# Design review of a nanobody against an HPt domain-containing protein

The target was an HPt domain-containing protein from an Acidobacteriota bacterium.

Target sequence, possibly a single domain of the protein: MRGRKTLDAQALLATVDGDKEFLRRLVDLFFESCPGYLSEMRDSIARGHREGFCKAAHALKGGLGALHADASFDPALQMERIGREGNLAEAGQLQTVLEQELELLRPALTDLAERGAG

Starting nanobody, numbered sequentially along the chain: QVQLQESGGGLVQAGGSLRLSCAASGSIGGINLMGWYRQAPGKEREFVAGITRSGRTYYADSVKGRFTISRDNAKNTVYLQMNSLKPEDTAVYYCAVLNLLIPSDPSGPGHFTMYWGQGTQVTVSS

Modelled complex:
Amino acid sequence: MRGRKTLDAQALLATVDGDKEFLRRLVDLFFESCPGYLSEMRDSIARGHREGFCKAAHALKGGLGALHADASFDPALQMERIGREGNLAEAGQLQTVLEQELELLRPALTDLAERGAG
Amino acid sequence: QVQLQESGGGLVQAGGSLRLSCAASGSIGGINLMGWYRQAPGKEREFVAGITRSGRTYYADSVKGRFTISRDNAKNTVYLQMNSLKPEDTAVYYCAVLNLLIPSDPSGPGHFTMYWGQGTQVTVSS
């Protein structure tokens, strides 16, 4: 399938009404929280702790949706579905995909918050 | 549902100090920024200060150096210490929580939500 965009910058700028200070706070807020949720998901896979996994995946999915980060949103949505209905042992591969997409997302958001709001 | 209860507003002389508090109850999502906005008569509501769970702070330029925001994560409470108050700080101050998820529908897309308190009046007399 065609790759999803790392970031829909037009949609995000429209959502924040061009307010670059608000956008920066939103971006900082998300990435400050990411490591904790990613760690919780890895720990939950190892322990089979379905509830913790699902809550962390839900939080990341919500944040990625708010940021219009389609490429990261899709694996986060699938992680959440695995937490509800699937085999948690299979989530590790998908978490690697999610983490790779988040590494692409960070500089895209940083660039947008520093340059594109003007 | 998140409920926000502000306290600490009042009347103070220019140069004085006030400390605002806001306690959040109910379910706050994991990714959030707590803070304060204010609205003076005839003006739009404006950002004053915000603080993340890890303690990173944000301030409007008009209050930097005079206001200090802090947060007690165990109590889900945010505080705004306002020093060197000026008449132009007169406004209704609103506690706010920016939350990057909606936990009520696991199948829906995420977005951000702002929760607002009822406001507390701060009046600075000259």

All structures and binding outcomes described here were computed, not measured.

## T52V and L100N

Following T52V and L100N, predicted binding to the target was reduced, and the starting design remained the running best. Binder Thr52 in CDR2 had rested against target Glu32, and binder Leu100 in CDR3 against target Leu26 and Phe30. The variant could not be placed reliably, so its contacts were unknown. A polar amide probably suited the hydrophobic pair poorly, but losing a hydroxyl beside the glutamate may also have mattered.

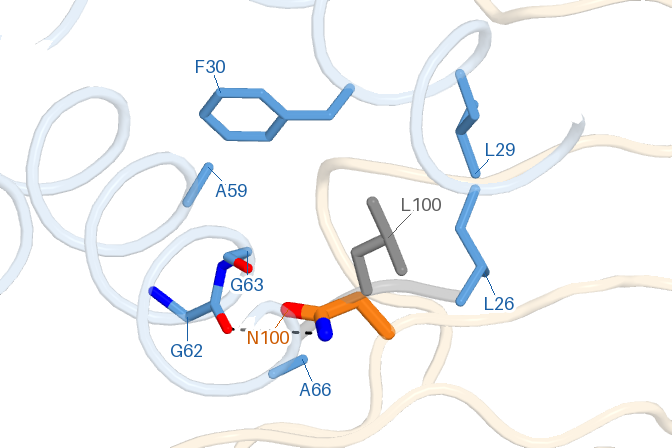
L100N is shown with the old side chain in gray, the new one in orange and target residues, including Leu26 and Phe30, in blue. Each close-up shows one of several predicted models, with close polar atoms joined by dashes; some don't hold up in repeat predictions, and the text doesn't count them.

## L33V

Carrying L33V, the binder formed a modelled interaction far weaker than that of the running best, and the substitution was dropped. Binder Leu33 in CDR1 had lain against target Arg25 and Leu29, and no dependable complex emerged with valine. Valine is also hydrophobic, but it is shorter and branches next to the backbone, which suggested that shape mattered here.

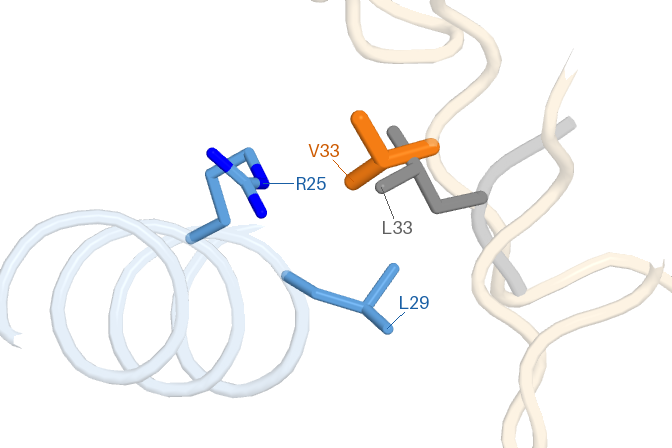
L33V is shown beside target Arg25 and Leu29.

## P106Y

P106Y raised the binder's predicted affinity, and this variant became the running best. Binder Pro106 in CDR3 had made a backbone hydrogen bond to target Lys61. Tyrosine instead lay against target Cys54, His58, Glu80 and Arg84, a largely polar patch that can suit a broad ring with a polar tip. Reaching this surface apparently outweighed losing both the hydrogen bond and the contacts of binder Phe112 with target Thr15 and Phe22.

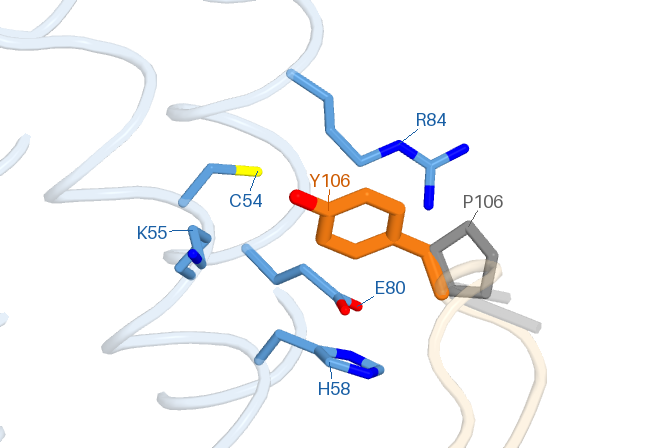
P106Y is shown among target Cys54, His58, Glu80 and Arg84.

## L33A and R56K

Predicted engagement of the target by the L33A and R56K variant waned, and neither substitution was kept. Binder Leu33 had leaned on target Arg25, whereas alanine only grazed target Leu29. In CDR2, binder Arg56 had formed a salt bridge with target Asp28, but lysine, despite its matching charge, settled against target Glu32 instead. Binder Tyr58 also lost contact with target Arg25. Either substitution could have caused the decline.

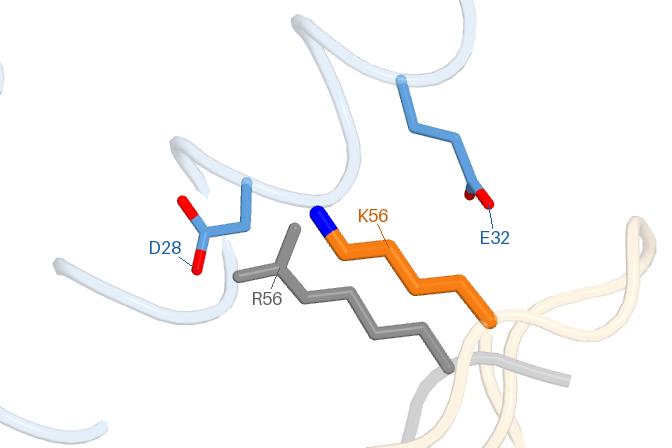
R56K is shown with target Asp28 and Glu32.

## I31M and M114E

The binder was altered by I31M and M114E. Its predicted grip was thereby greatly loosened, and the running best stood. Binder Ile31 in CDR1 had nestled against target Leu29, Ser33 and Tyr37, while binder Met114 in CDR3 met target Phe22. The variant gave no trustworthy binding arrangement. A carboxylate beside a phenyl ring was a plausible liability, although a flexible methionine might also have fitted less well than isoleucine.

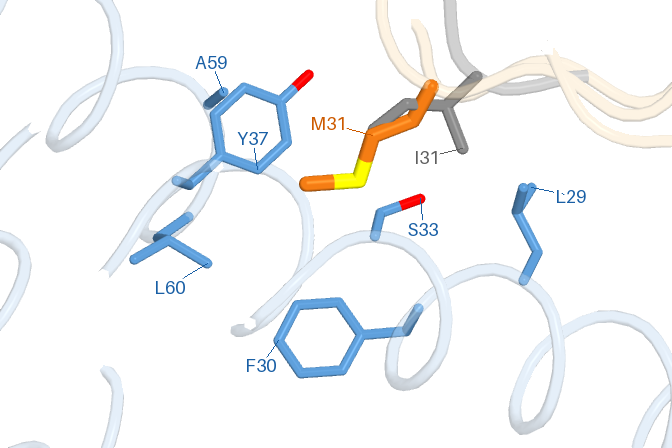
I31M is shown with target Leu29, Phe30, Ser33 and Tyr37.

## T52S and S54G

Following T52S and S54G, computed binding was enhanced, and both were carried forward. Binder Thr52 and Ser54 in CDR2 had each hydrogen-bonded to target Glu32. Binder Ser52 kept its bond with less bulk, while Gly54 only brushed the glutamate. The contacts, having thinned, did not explain the gain.

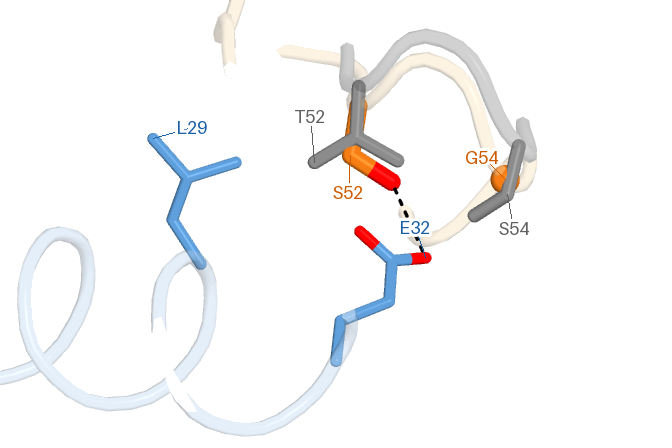
T52S and S54G are shown near target Leu29 and Glu32.

## L33I and Y106R

With L33I and Y106R, the modelled interaction was far weaker than that of the running best, and both were discarded. Binder Ile33 retained contact with target Arg25 and added Leu29. Binder Arg106, however, found no stable partner in place of the tyrosine's patch, and binder Tyr58 lost target Arg24. Repulsion from target Arg84 may have kept the new arginine away, but the isoleucine could have contributed to the loss too.

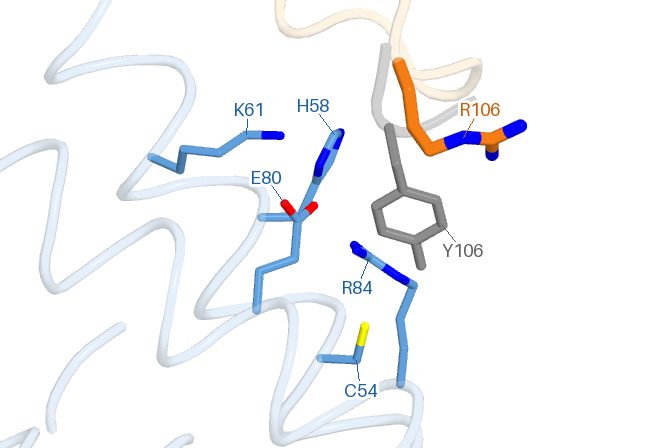
Y106R is shown with target Cys54, His58, Glu80 and Arg84.

## Y106L and P109S

Together, Y106L and P109S left predicted affinity about unchanged, so the running best was retained. Of the tyrosine's target partners, binder Leu106 kept only Arg84. Binder Pro109 in CDR3 had rested on target Gly65 and Phe73, whereas serine merely skimmed the latter. Binder Gly110 lost its backbone hydrogen bond with target Gly62, while binder Leu100 gained contact with target Phe30. That hydrophobic gain may have offset the losses.

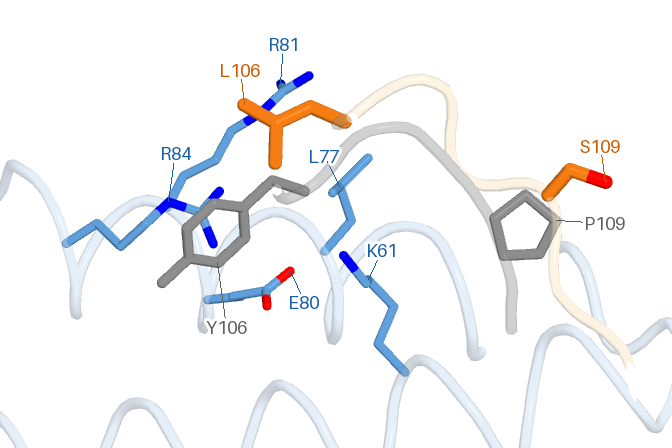
Y106L and P109S are shown with target Lys61, Glu80 and Arg84, with the old binder laid onto the new pose.

## S52P and Y106L

Modelled engagement by the S52P and Y106L variant waned sharply, and the pair was set aside. Binder Ser52 had hydrogen-bonded to target Glu32, and binder Tyr106 had covered the patch around target His58 and Arg84. No credible complex was obtained for comparison. Because Y106L had been tolerated alongside P109S, suspicion fell on proline, which lacks a hydroxyl and constrains the backbone.

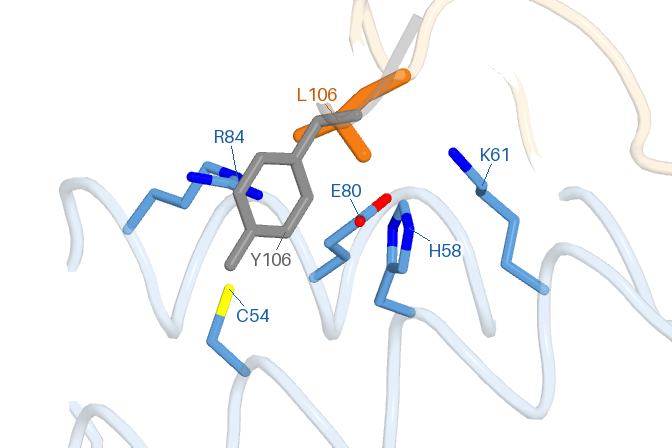
Y106L is shown with target Cys54, His58, Glu80 and Arg84.

## G110V and F112M

G110V and F112M altered the binder's CDR3. Its predicted grip was thereby much loosened, and neither was kept. Binder Gly110 had shared a backbone hydrogen bond with target Gly62, and binder Phe112 had sat against target Leu26, Ala66 and Leu67. The variant's placement was uncertain. Valine may have obstructed the close approach of the backbones, or methionine may have filled the hydrophobic site less well than a ring.

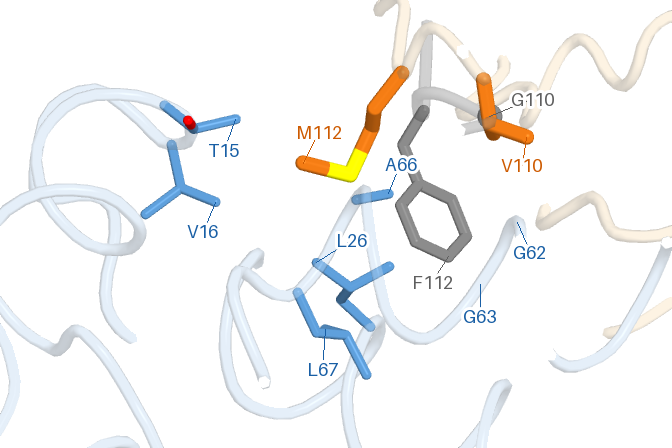
G110V and F112M are shown with target Leu26, Gly62, Ala66 and Leu67.

## L33I and Y58Q

Following L33I and Y58Q, predicted binding was greatly reduced, leaving the running best in place. Binder position 33 exchanged target Arg25 for Leu29. Binder Tyr58 in CDR2 had lain across target Arg24, Arg25 and Asp28, hydrogen-bonding to the last. Glutamine formed hydrogen bonds to target Arg25 and Asp28 but lost the ring's packing. New contacts from binder Leu98 to target Arg25 and binder Phe112 to target Leu29 did not compensate. The missing ring, the isoleucine or both could have been responsible.

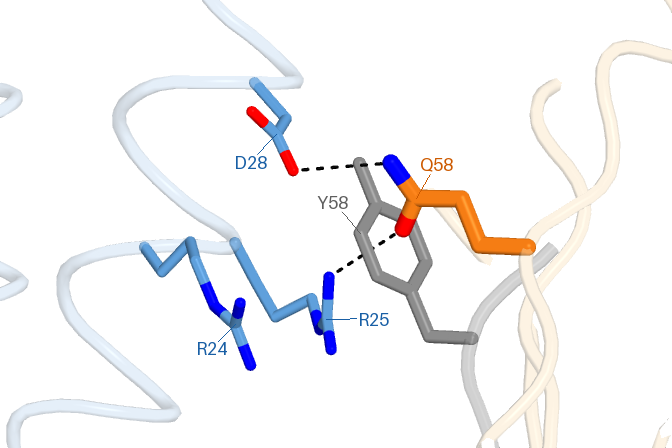
Y58Q is shown beside target Arg24, Arg25 and Asp28.

## S52I and H111N

Carrying S52I and H111N, the binder was predicted to interact far more weakly than the running best, and both were dropped. Binder Ser52 had bonded to target Glu32, whereas binder His111 in CDR3 had scarcely reached target Ala66. The new contacts could not be modelled with confidence. Like valine and proline before it, isoleucine removed the hydroxyl at binder position 52, making that the likelier cause, although none of these substitutions was tested alone.

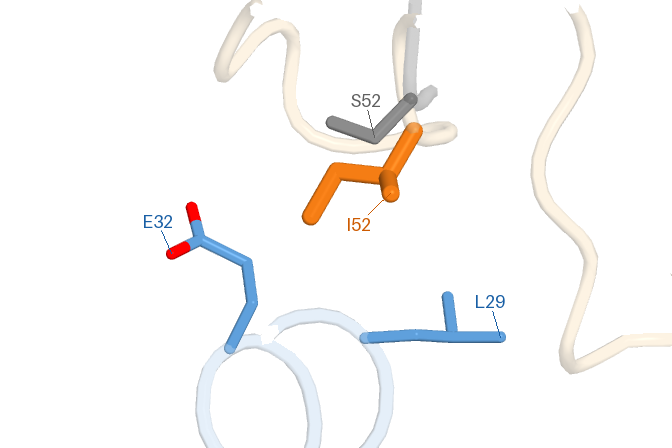
S52I is shown near target Leu29 and Glu32.

## I102S and G108A

I102S and G108A, both in CDR3, raised predicted affinity and entered the running best. Binder Ile102 had pressed against target His58 and Ala59, while serine only lightly met target His58 and Gly62. Binder Gly108 had made a backbone hydrogen bond to target Lys61, while alanine had no lasting contact.

The binder also shifted on the target. Its Ile31, Arg56 and Leu100 gained contact with target Phe30, Glu32 and Ala66, respectively, while its Leu33, Tyr58 and Leu98 parted from target Arg25, Arg24 and Leu29. The benefit may have come from this reseating, since the local contacts did not account for it.

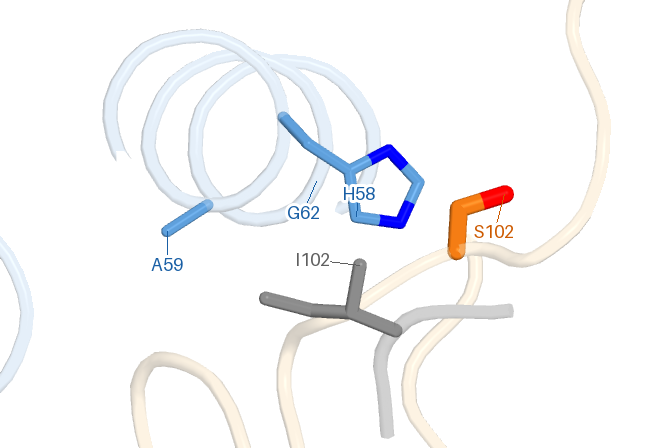
I102S is shown with target His58, Ala59 and Gly62.

## L101Y and P109T

Computed engagement by the L101Y and P109T variant intensified, and it became the running best. In CDR3, binder Leu101 had contacted only target His58, whereas tyrosine also covered target Ala59 and Gly62. Such small residues leave a flat stretch of helix that can accommodate a ring. Binder position 109 traded a faint contact with target His68 for one with Phe73.

Elsewhere, binder Ile31 reached target Ala59 and binder Leu33 regained target Arg25, while binder Leu100 lost target Ala66. Binder Arg56 left target Glu32 and came near the like-charged target Arg24. The tyrosine was the more plausible source of the gain, but its effect was not isolated.

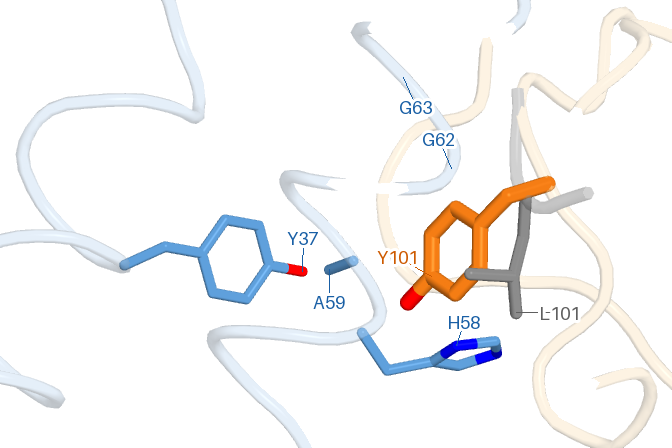
L101Y is shown with target His58, Ala59 and Gly62.

## G54R and Y101L

The binder was altered by G54R and Y101L. Its modelled grip loosened, and neither substitution was retained. Binder Arg54 lay against target Glu32, which glycine had hardly reached, but binder Leu101 made only glancing contact with target His58 and Ala59. Binder Ile31 lost target Ala59, binder Leu33 lost target Arg25, and binder Arg56 moved away from target Arg24. This reversal supported a role for the tyrosine, though the arginine may have carried its own cost.

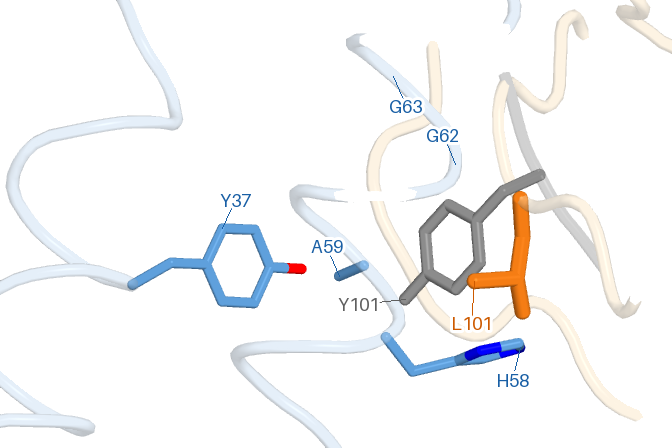
Y101L is shown with target His58, Ala59 and Gly62.

## The resulting design

The overall best design combined T52S, S54G, L101Y, I102S, P106Y, G108A and P109T. It was predicted to bind far better than the starting nanobody, with a confidently modelled interface.

Final sequence: QVQLQESGGGLVQAGGSLRLSCAASGSIGGINLMGWYRQAPGKEREFVAGISRGGRTYYADSVKGRFTISRDNAKNTVYLQMNSLKPEDTAVYYCAVLNLYSPSDYSATGHFTMYWGQGTQVTVSS

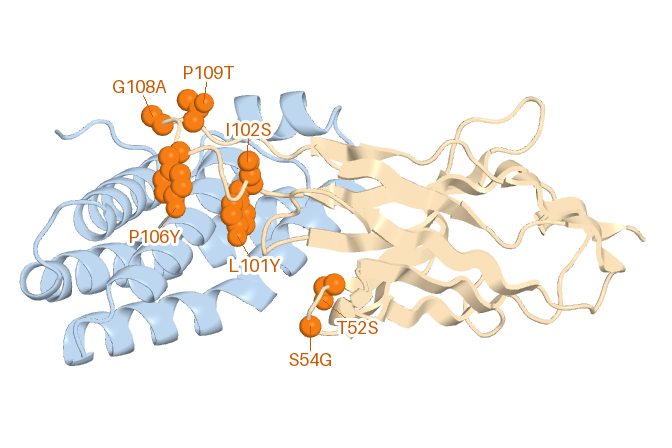
The whole final complex is shown with the target in pale blue, the binder in pale orange and the side chains that differ from the start as orange spheres.

## What this target wants from a binder

The predictions favored a hydrophobic center, with binder Ile31, Leu98, Leu100, Phe112 and Met114 covering the target surface around Phe22, Leu26, Leu29 and Phe30. Beside it, they favored broad, uncharged side chains: binder Tyr101 over target His58, Ala59 and Gly62, and binder Tyr106 against target His58, Glu80 and Arg84. Only P106Y was shown to help on its own, and leucine was tolerated there in one pairing. The backbones of binder Ser102 and Ser107 added hydrogen bonds to target His58 and Lys61.

Along the target's charged edge, the models favored a small hydroxyl-bearing residue at binder position 52 for target Glu32, and binder Arg56 for the salt bridge to target Asp28. Binder Leu33, framework Phe47 and Tyr58 supplied nonpolar surface against target Arg25.

The clearest change to avoid was replacing binder Leu33, especially with a residue branched next to the backbone. Paired substitutions argued more tentatively against polar or acidic residues in the hydrophobic center, losing the hydroxyl at binder position 52, placing arginine at 106, adding bulk at 110, and removing the rings at 58, 101 or 112.